Interviewer: The starting design is a 69-residue minibinder against bacterial thiosulfate dehydrogenase.

The target reads: MKPGIWLLLAGLAATPAYSDEFTEEDLKRWQAEYMKVMQKGEKLFHSTLGTNQVSCDQCHPNGANTHPETYPKFQKQLGKVATLREMINWCLQNPLEGKPLPLDSDEMIALEAYIVWERRGVPLAPGKH

The binder reads: SAEEEFQEEIDEFEDLVYEYRDENGGEELTDEQKEELLERFKEIAAESPNPKSPAYVRAAFEILVNDDF

Backbone model:
């Protein structure tokens, strides 16, 4: 459903449902774009991204113990409230003995997409330990 | 059994657990914490696609000792 017609008709605050802005075709296409990024992340998660020949999935099989639903939260390793992406960089640098990724890089976005995908349906619990 | 298959890795992990001292007071882990870490290591090693790579045990220790439970 396109937002333009309903936005142009805005005037009465009765019960219009402006939140239905997208067509089913658009939603399907955008979900397919997400799945491409998620699949790239899965491949990276199984790759030896650091220097010690260890991959993320060796310690996190099927995304275990990543808990993306709890971020942002205080992380003592970083000394601050941190995002999931910042913690991914801690793991790249320390257990994997590698280099951090730029926080807005395609690779970081892909890794985040995969980790969240493995925990899809778990309720958000930000700040929780 | 998985424990027989991974005994060298388990022994190495136990050494890391025994030698661990925290950064804020040099405190070692309690016996309960040591047992919990060892059980978690056995669980992830049994499911890991490659638990025998040379750096795996130390990397797993870093993850587990720094994760919240």

How does it sit?

Designer: The binder's second and third helices and their connecting loop gather around target Gln58 and Cys59. The third helix also covers target Pro95, and the tail reaches target His129. All structures and binding effects here are computed predictions, not measurements.

Interviewer: What do S48N, P49D, Y56Q and D68Q do?

Designer: Together they are expected to hurt, so the start remains the running best. Binder Ser48 and Tyr56 normally hydrogen-bond to the target's Gln58 backbone, while Pro49 rests on target Asp57 and Asp68 bonds to target His129. The variant has no reliable placement, leaving the cause open.

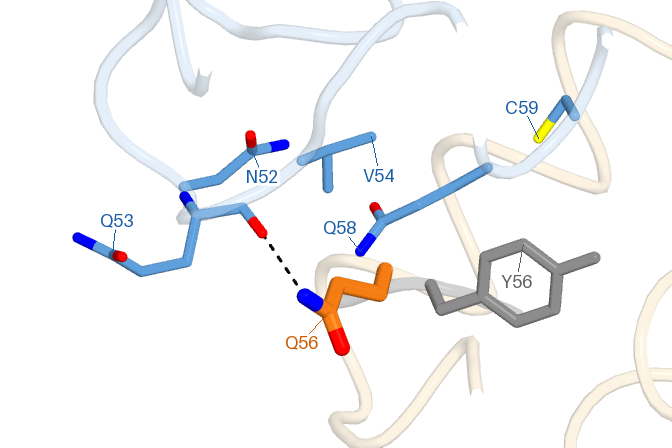
Y56Q near target Val54, Gln58 and Cys59, with the old side chain gray, the new one orange and target residues blue. In every panel, a dashed line is a polar contact in that particular model; the description keeps to bonds found in a majority of the models.

Interviewer: And D11E, R40E, E62M and I63V?

Designer: Computed binding goes up, making this the running best. Binder Glu62 touches only target Pro95, whereas Met62 adds Trp90 and Asn94, plausibly because its flexible, nonpolar chain suits that patch. The smaller Val63 keeps target Cys59 and Pro95 but leaves His60. Binder positions 11 and 40 make no lasting contact. The binder also shifts, so no single mutation earns the credit.

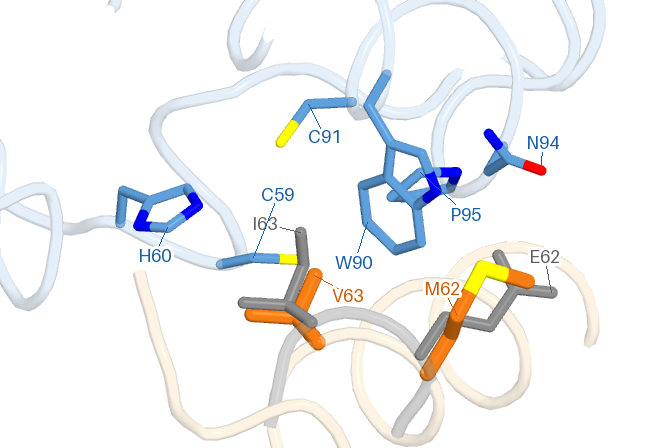
I63V and E62M beside target Cys59, Trp90, Asn94 and Pro95.

Interviewer: What about A59H, D68K and F69L?

Designer: They are predicted to destabilize the complex severely and are dropped. No dependable pose emerges. Histidine may crowd target Val54 and Pro95, where binder Ala59 fits. Lysine reverses the charge facing target His129, and leucine removes the ring lying against target Met87 and Trp90.

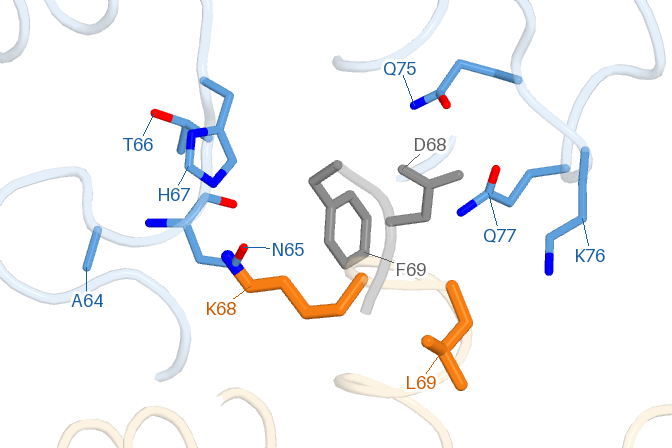
F69L and D68K, laid onto the earlier pose, near target Asn65, Gln75 and Gln77.

Interviewer: How do E28Q, Y56E and R58L fare?

Designer: They underperform badly in silico, and the running best stands. The mutations remove charges that form salt bridges, binder Glu28 with target Lys76 and binder Arg58 with target Glu97, plus the ring against target Gln58. The new placement is too uncertain to show which matters.

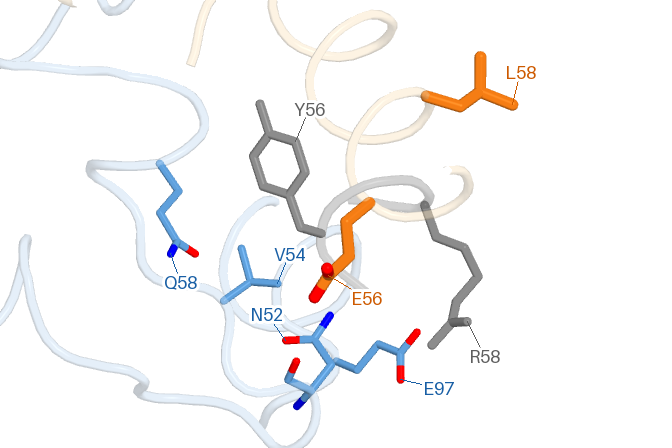
Y56E and R58L near target Gln58 and Glu97.

Interviewer: Take G26P, S48A and K52Y.

Designer: These are expected to help and are carried forward. Binder Ser48 has lost its contact in the running best, but Ala48 nestles its methyl against target Gln58. Positions 26 and 52 stay off the interface. Binder Ile44 and Glu47 gain packing on target Pro61 while both salt bridges disappear, suggesting those bridges are dispensable.

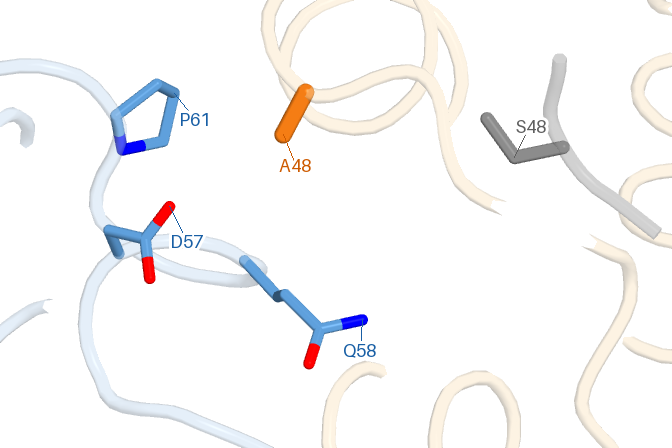
S48A near target Asp57, Gln58 and Pro61, with the old binder laid onto the new pose.

Interviewer: What follows from E27D, K34V and N50K?

Designer: This variant outperforms in silico and becomes the running best. None of the replaced residues holds a steady contact, and among the new ones only Lys50 grazes target Gln58. Neighboring binder Pro49, however, now meets target His46 and Asp57 and bonds through its backbone to Gln58. The loop may simply sit better.

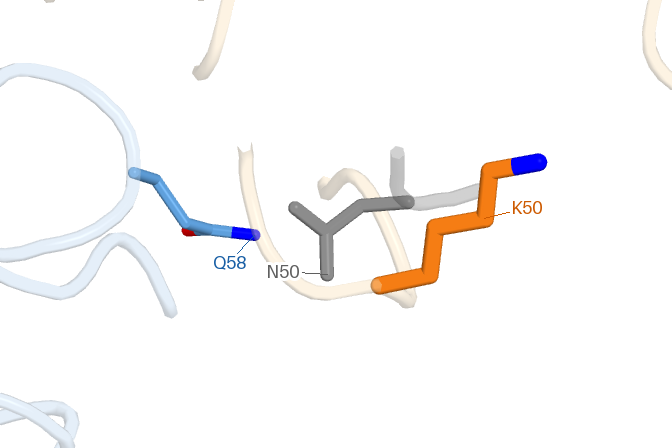
N50K beside target Gln58.

Interviewer: And I44M, S53Y and D68S?

Designer: Computed binding falls sharply, so they are discarded. Binder Ile44 spans target Cys59 and Pro61, but methionine keeps only Cys59. Bulky Tyr53 forfeits serine's hydrogen bond to the target's Asn52 backbone, and Ser68 trades target His129 for Gln77 and Trp90. The loop's backbone bonds to target Gln58 also go.

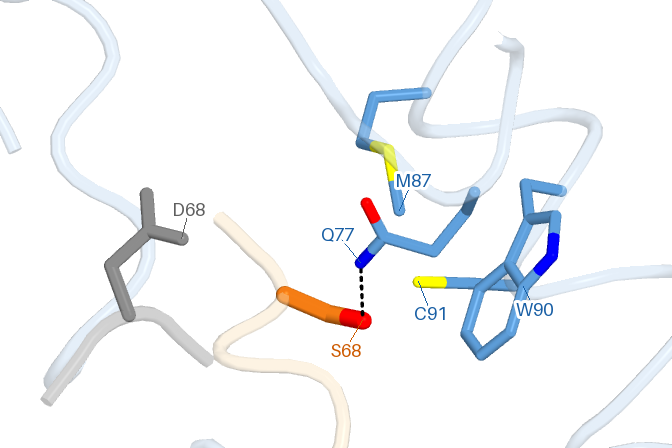
D68S near target Gln77 and Trp90, with the old binder laid onto the new pose.

Interviewer: What happens with I44F, P49T and V63F?

Designer: The set is expected to hurt greatly and is not kept. Binder Phe44 loses target Pro61, Thr49 makes none of proline's contacts, and Phe63 exchanges target Pro95 for His60 and Asn65. Two large rings may be too much around target Cys59.

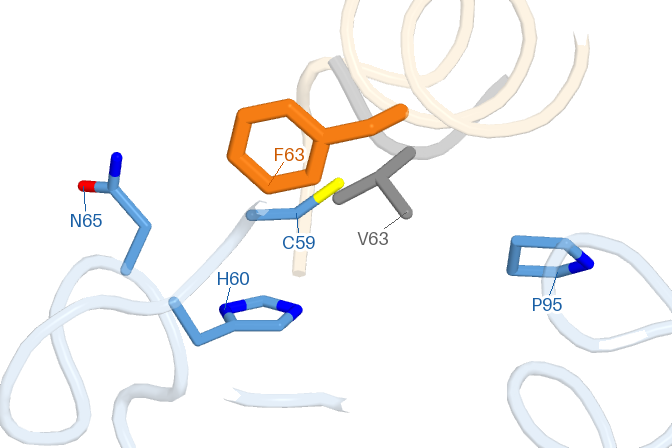
V63F among target Cys59, His60, Asn65 and Pro95.

Interviewer: What about V57A alone?

Designer: It is predicted to stabilize the complex and joins the running best. Neither side chain at this third-helix position has a steady target contact. Elsewhere, binder Glu40 gains a hydrogen bond to target Asn65, while binder Asn66 leaves target Trp90. Alanine favors helices more than valine does, which might help, but the contacts offer no direct explanation.

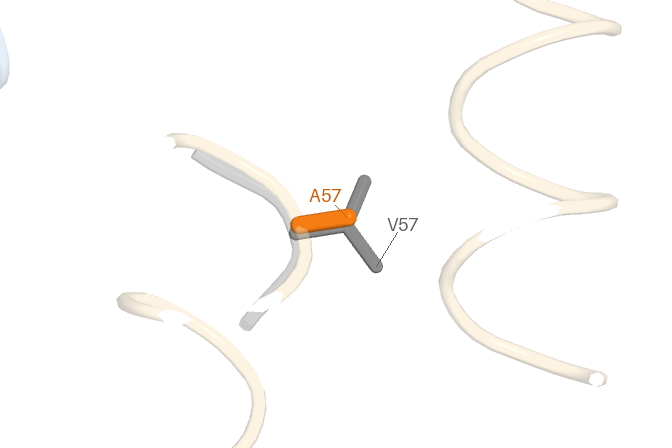
V57A, with no target residue close enough to be drawn.

Interviewer: How about I44V, Y56D and D68E?

Designer: Computed binding drops steeply, and the running best is unchanged. The shorter Val44 misses target Pro61. Binder Asp56 still touches target Gln58 but lacks tyrosine's bond to its backbone. Glu68 keeps the charge yet loses target Gln75 and His129, hinting that length matters there.

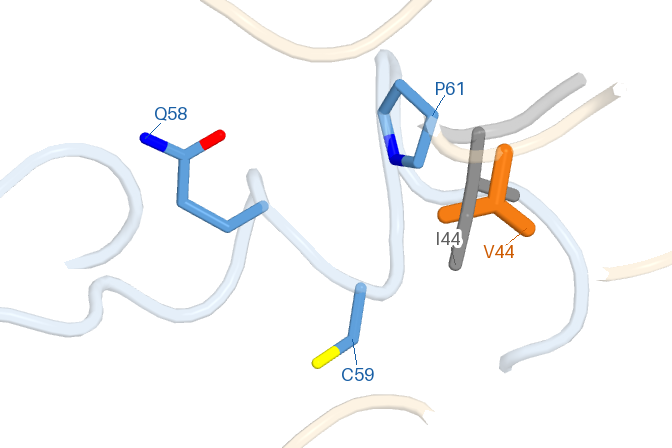
I44V beside target Gln58, Cys59 and Pro61.

Interviewer: And Y56K, V63I, N66F and F69Y?

Designer: The combination underperforms heavily in silico and is set aside. Binder Ile63 adds target His60 and Phe66 adds target Trp90, but the pose moves. Lys56 lacks the bond to the target's Gln58 backbone, and Tyr69 leaves target Met87 and Cys91, perhaps because its hydroxyl suits those nonpolar neighbors poorly.

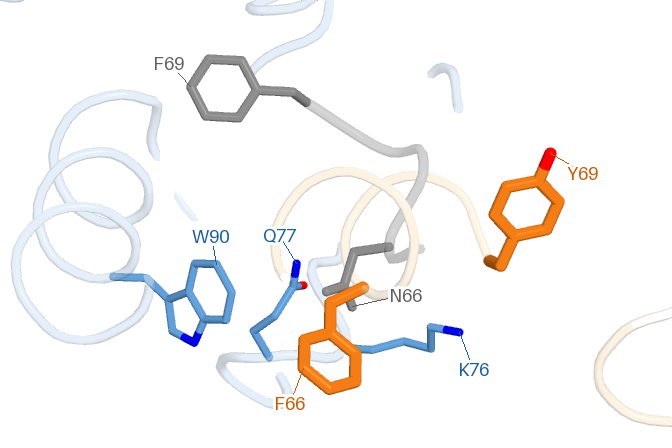
F69Y and N66F near target Lys76, Gln77 and Trp90, with the old binder laid onto the new pose.

Interviewer: What does P49N do by itself?

Designer: It is predicted to destabilize the complex strongly, so proline stays. Asparagine loses the contacts with target His46, Asp57 and Gln58, and binder Pro51 and Ser53 lose their hydrogen bonds too. New packing by binder Lys50 and Tyr56 does not compensate. Proline's rigid ring probably both covers the surface and shapes the loop.

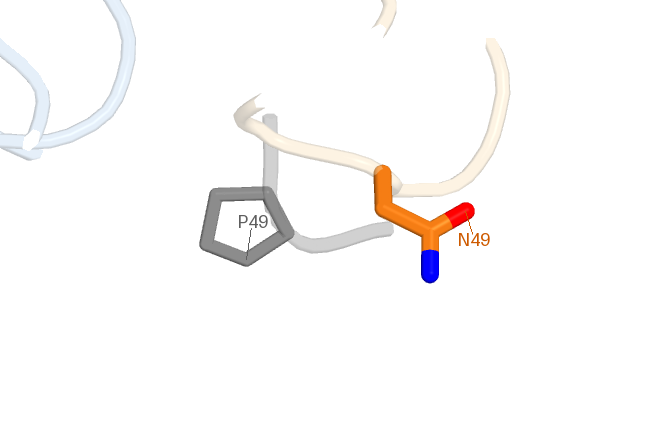
P49N, with the old binder laid onto the new pose and no target residue close enough to be drawn.

Interviewer: Consider I44P, P51V and D67L.

Designer: These are expected to hurt substantially and are left out. There is no trustworthy pose. Proline could disrupt the second helix over target Cys59 and Pro61, and Val51 could loosen the backbone that bonds to target Gln58. Binder Asp67 has no steady contact to lose.

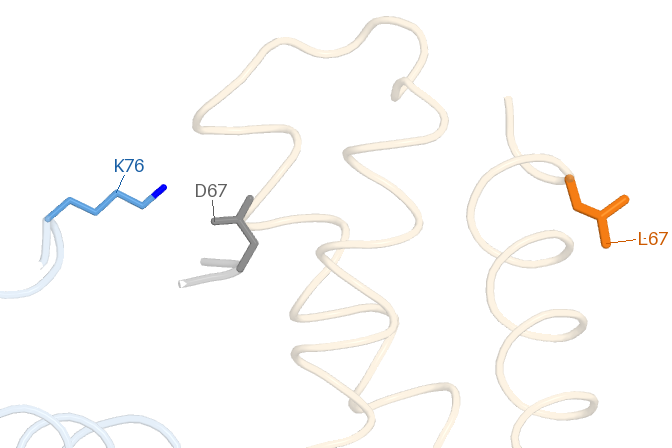
D67L, laid onto the earlier pose, near target Lys76.

Interviewer: What of A48I, P49F, Y56F and V63D?

Designer: Computed binding goes far down, and none is retained. The binder finds no clear placement. Larger residues at 48 and 49 may crowd target Gln58, Phe56 has no hydroxyl to offer it, and Asp63 brings charge to a nonpolar spot by target Cys59 and Pro95.

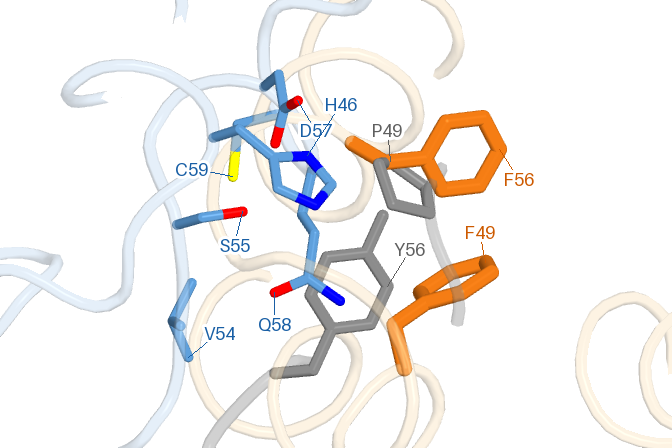
Y56F and P49F, laid onto the earlier pose, near target His46, Asp57 and Gln58.

Interviewer: And I44Y, Y56S and A59H?

Designer: In silico they underperform by a wide margin, so the running best holds. The pose is uncertain. The mutations add bulk facing target Pro61 and Pro95 and strip the ring from target Gln58, any of which might spoil the fit.

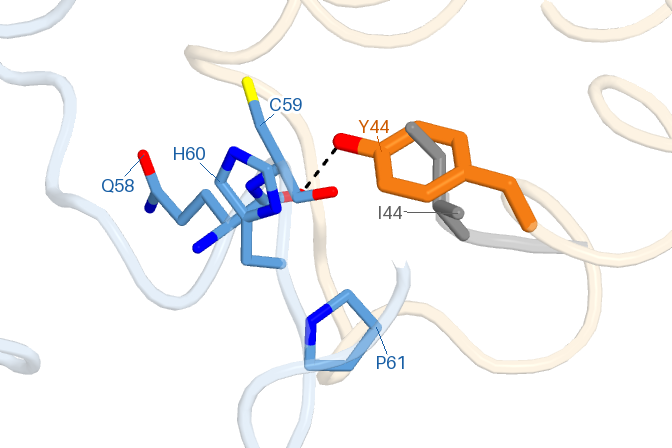
I44Y near target Gln58, Cys59, His60 and Pro61.

Interviewer: How do E47A, Y56K, D68E and F69L compare?

Designer: They are predicted to destabilize the complex greatly and are not adopted. Binder Ala47 still touches target Pro61, but Lys56 again misses the target's Gln58 backbone. Glu68 loses target His129, and Leu69 abandons target Met87 and Cys91 for a backbone bond to Lys76.

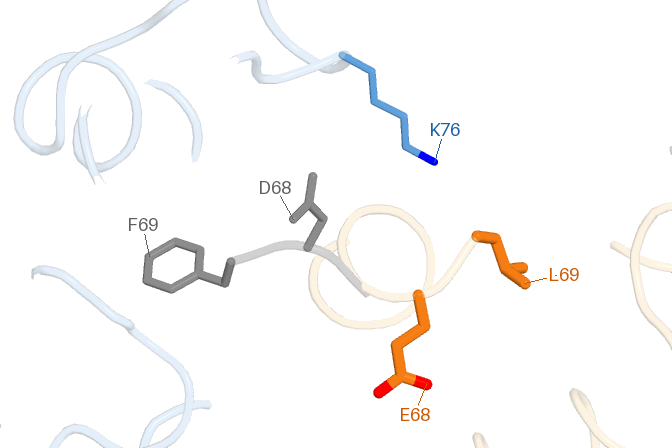
F69L and D68E near target Lys76, with the old binder laid onto the new pose.

Interviewer: Which design is best overall?

Designer: The one completed by V57A, which far outperforms the start in silico and has a confidently predicted interface.

Its sequence is: SAEEEFQEEIEEFEDLVYEYRDENGPDELTDEQVEELLEEFKEIAAEAPKPYSPAYARAAFMVLVNDDF

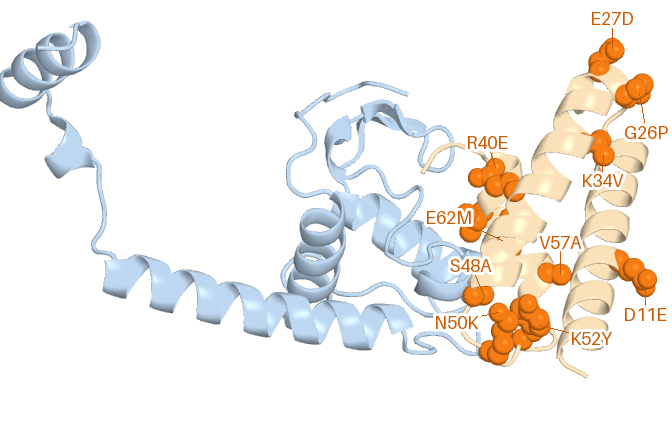
The final complex, with the target pale blue, the binder pale orange and side chains differing from the start as orange spheres.

Interviewer: What does this target want from a binder?

Designer: The predictions favor a firm loop around target Gln58, with a small binder Ala48, rigid Pro49 and Pro51, and Ser53 bonding to target Asn52. They favor binder Tyr56 to pack on Gln58 and reach its backbone. Around target Cys59, Pro61 and Pro95, they prefer nonpolar residues of fitting size: Ile44, Ala59, Met62 and Val63. In the tail, they favor the short Asp68 at target His129 and the Phe69 ring against target Met87 and Cys91.

They argue against replacing Pro49, Tyr56 or that tail pair, putting rings at 44, 59 or 63, or burying charge at 63. Among these preferences, only Pro49 is supported by a lone mutation; the rest are inferred from combinations.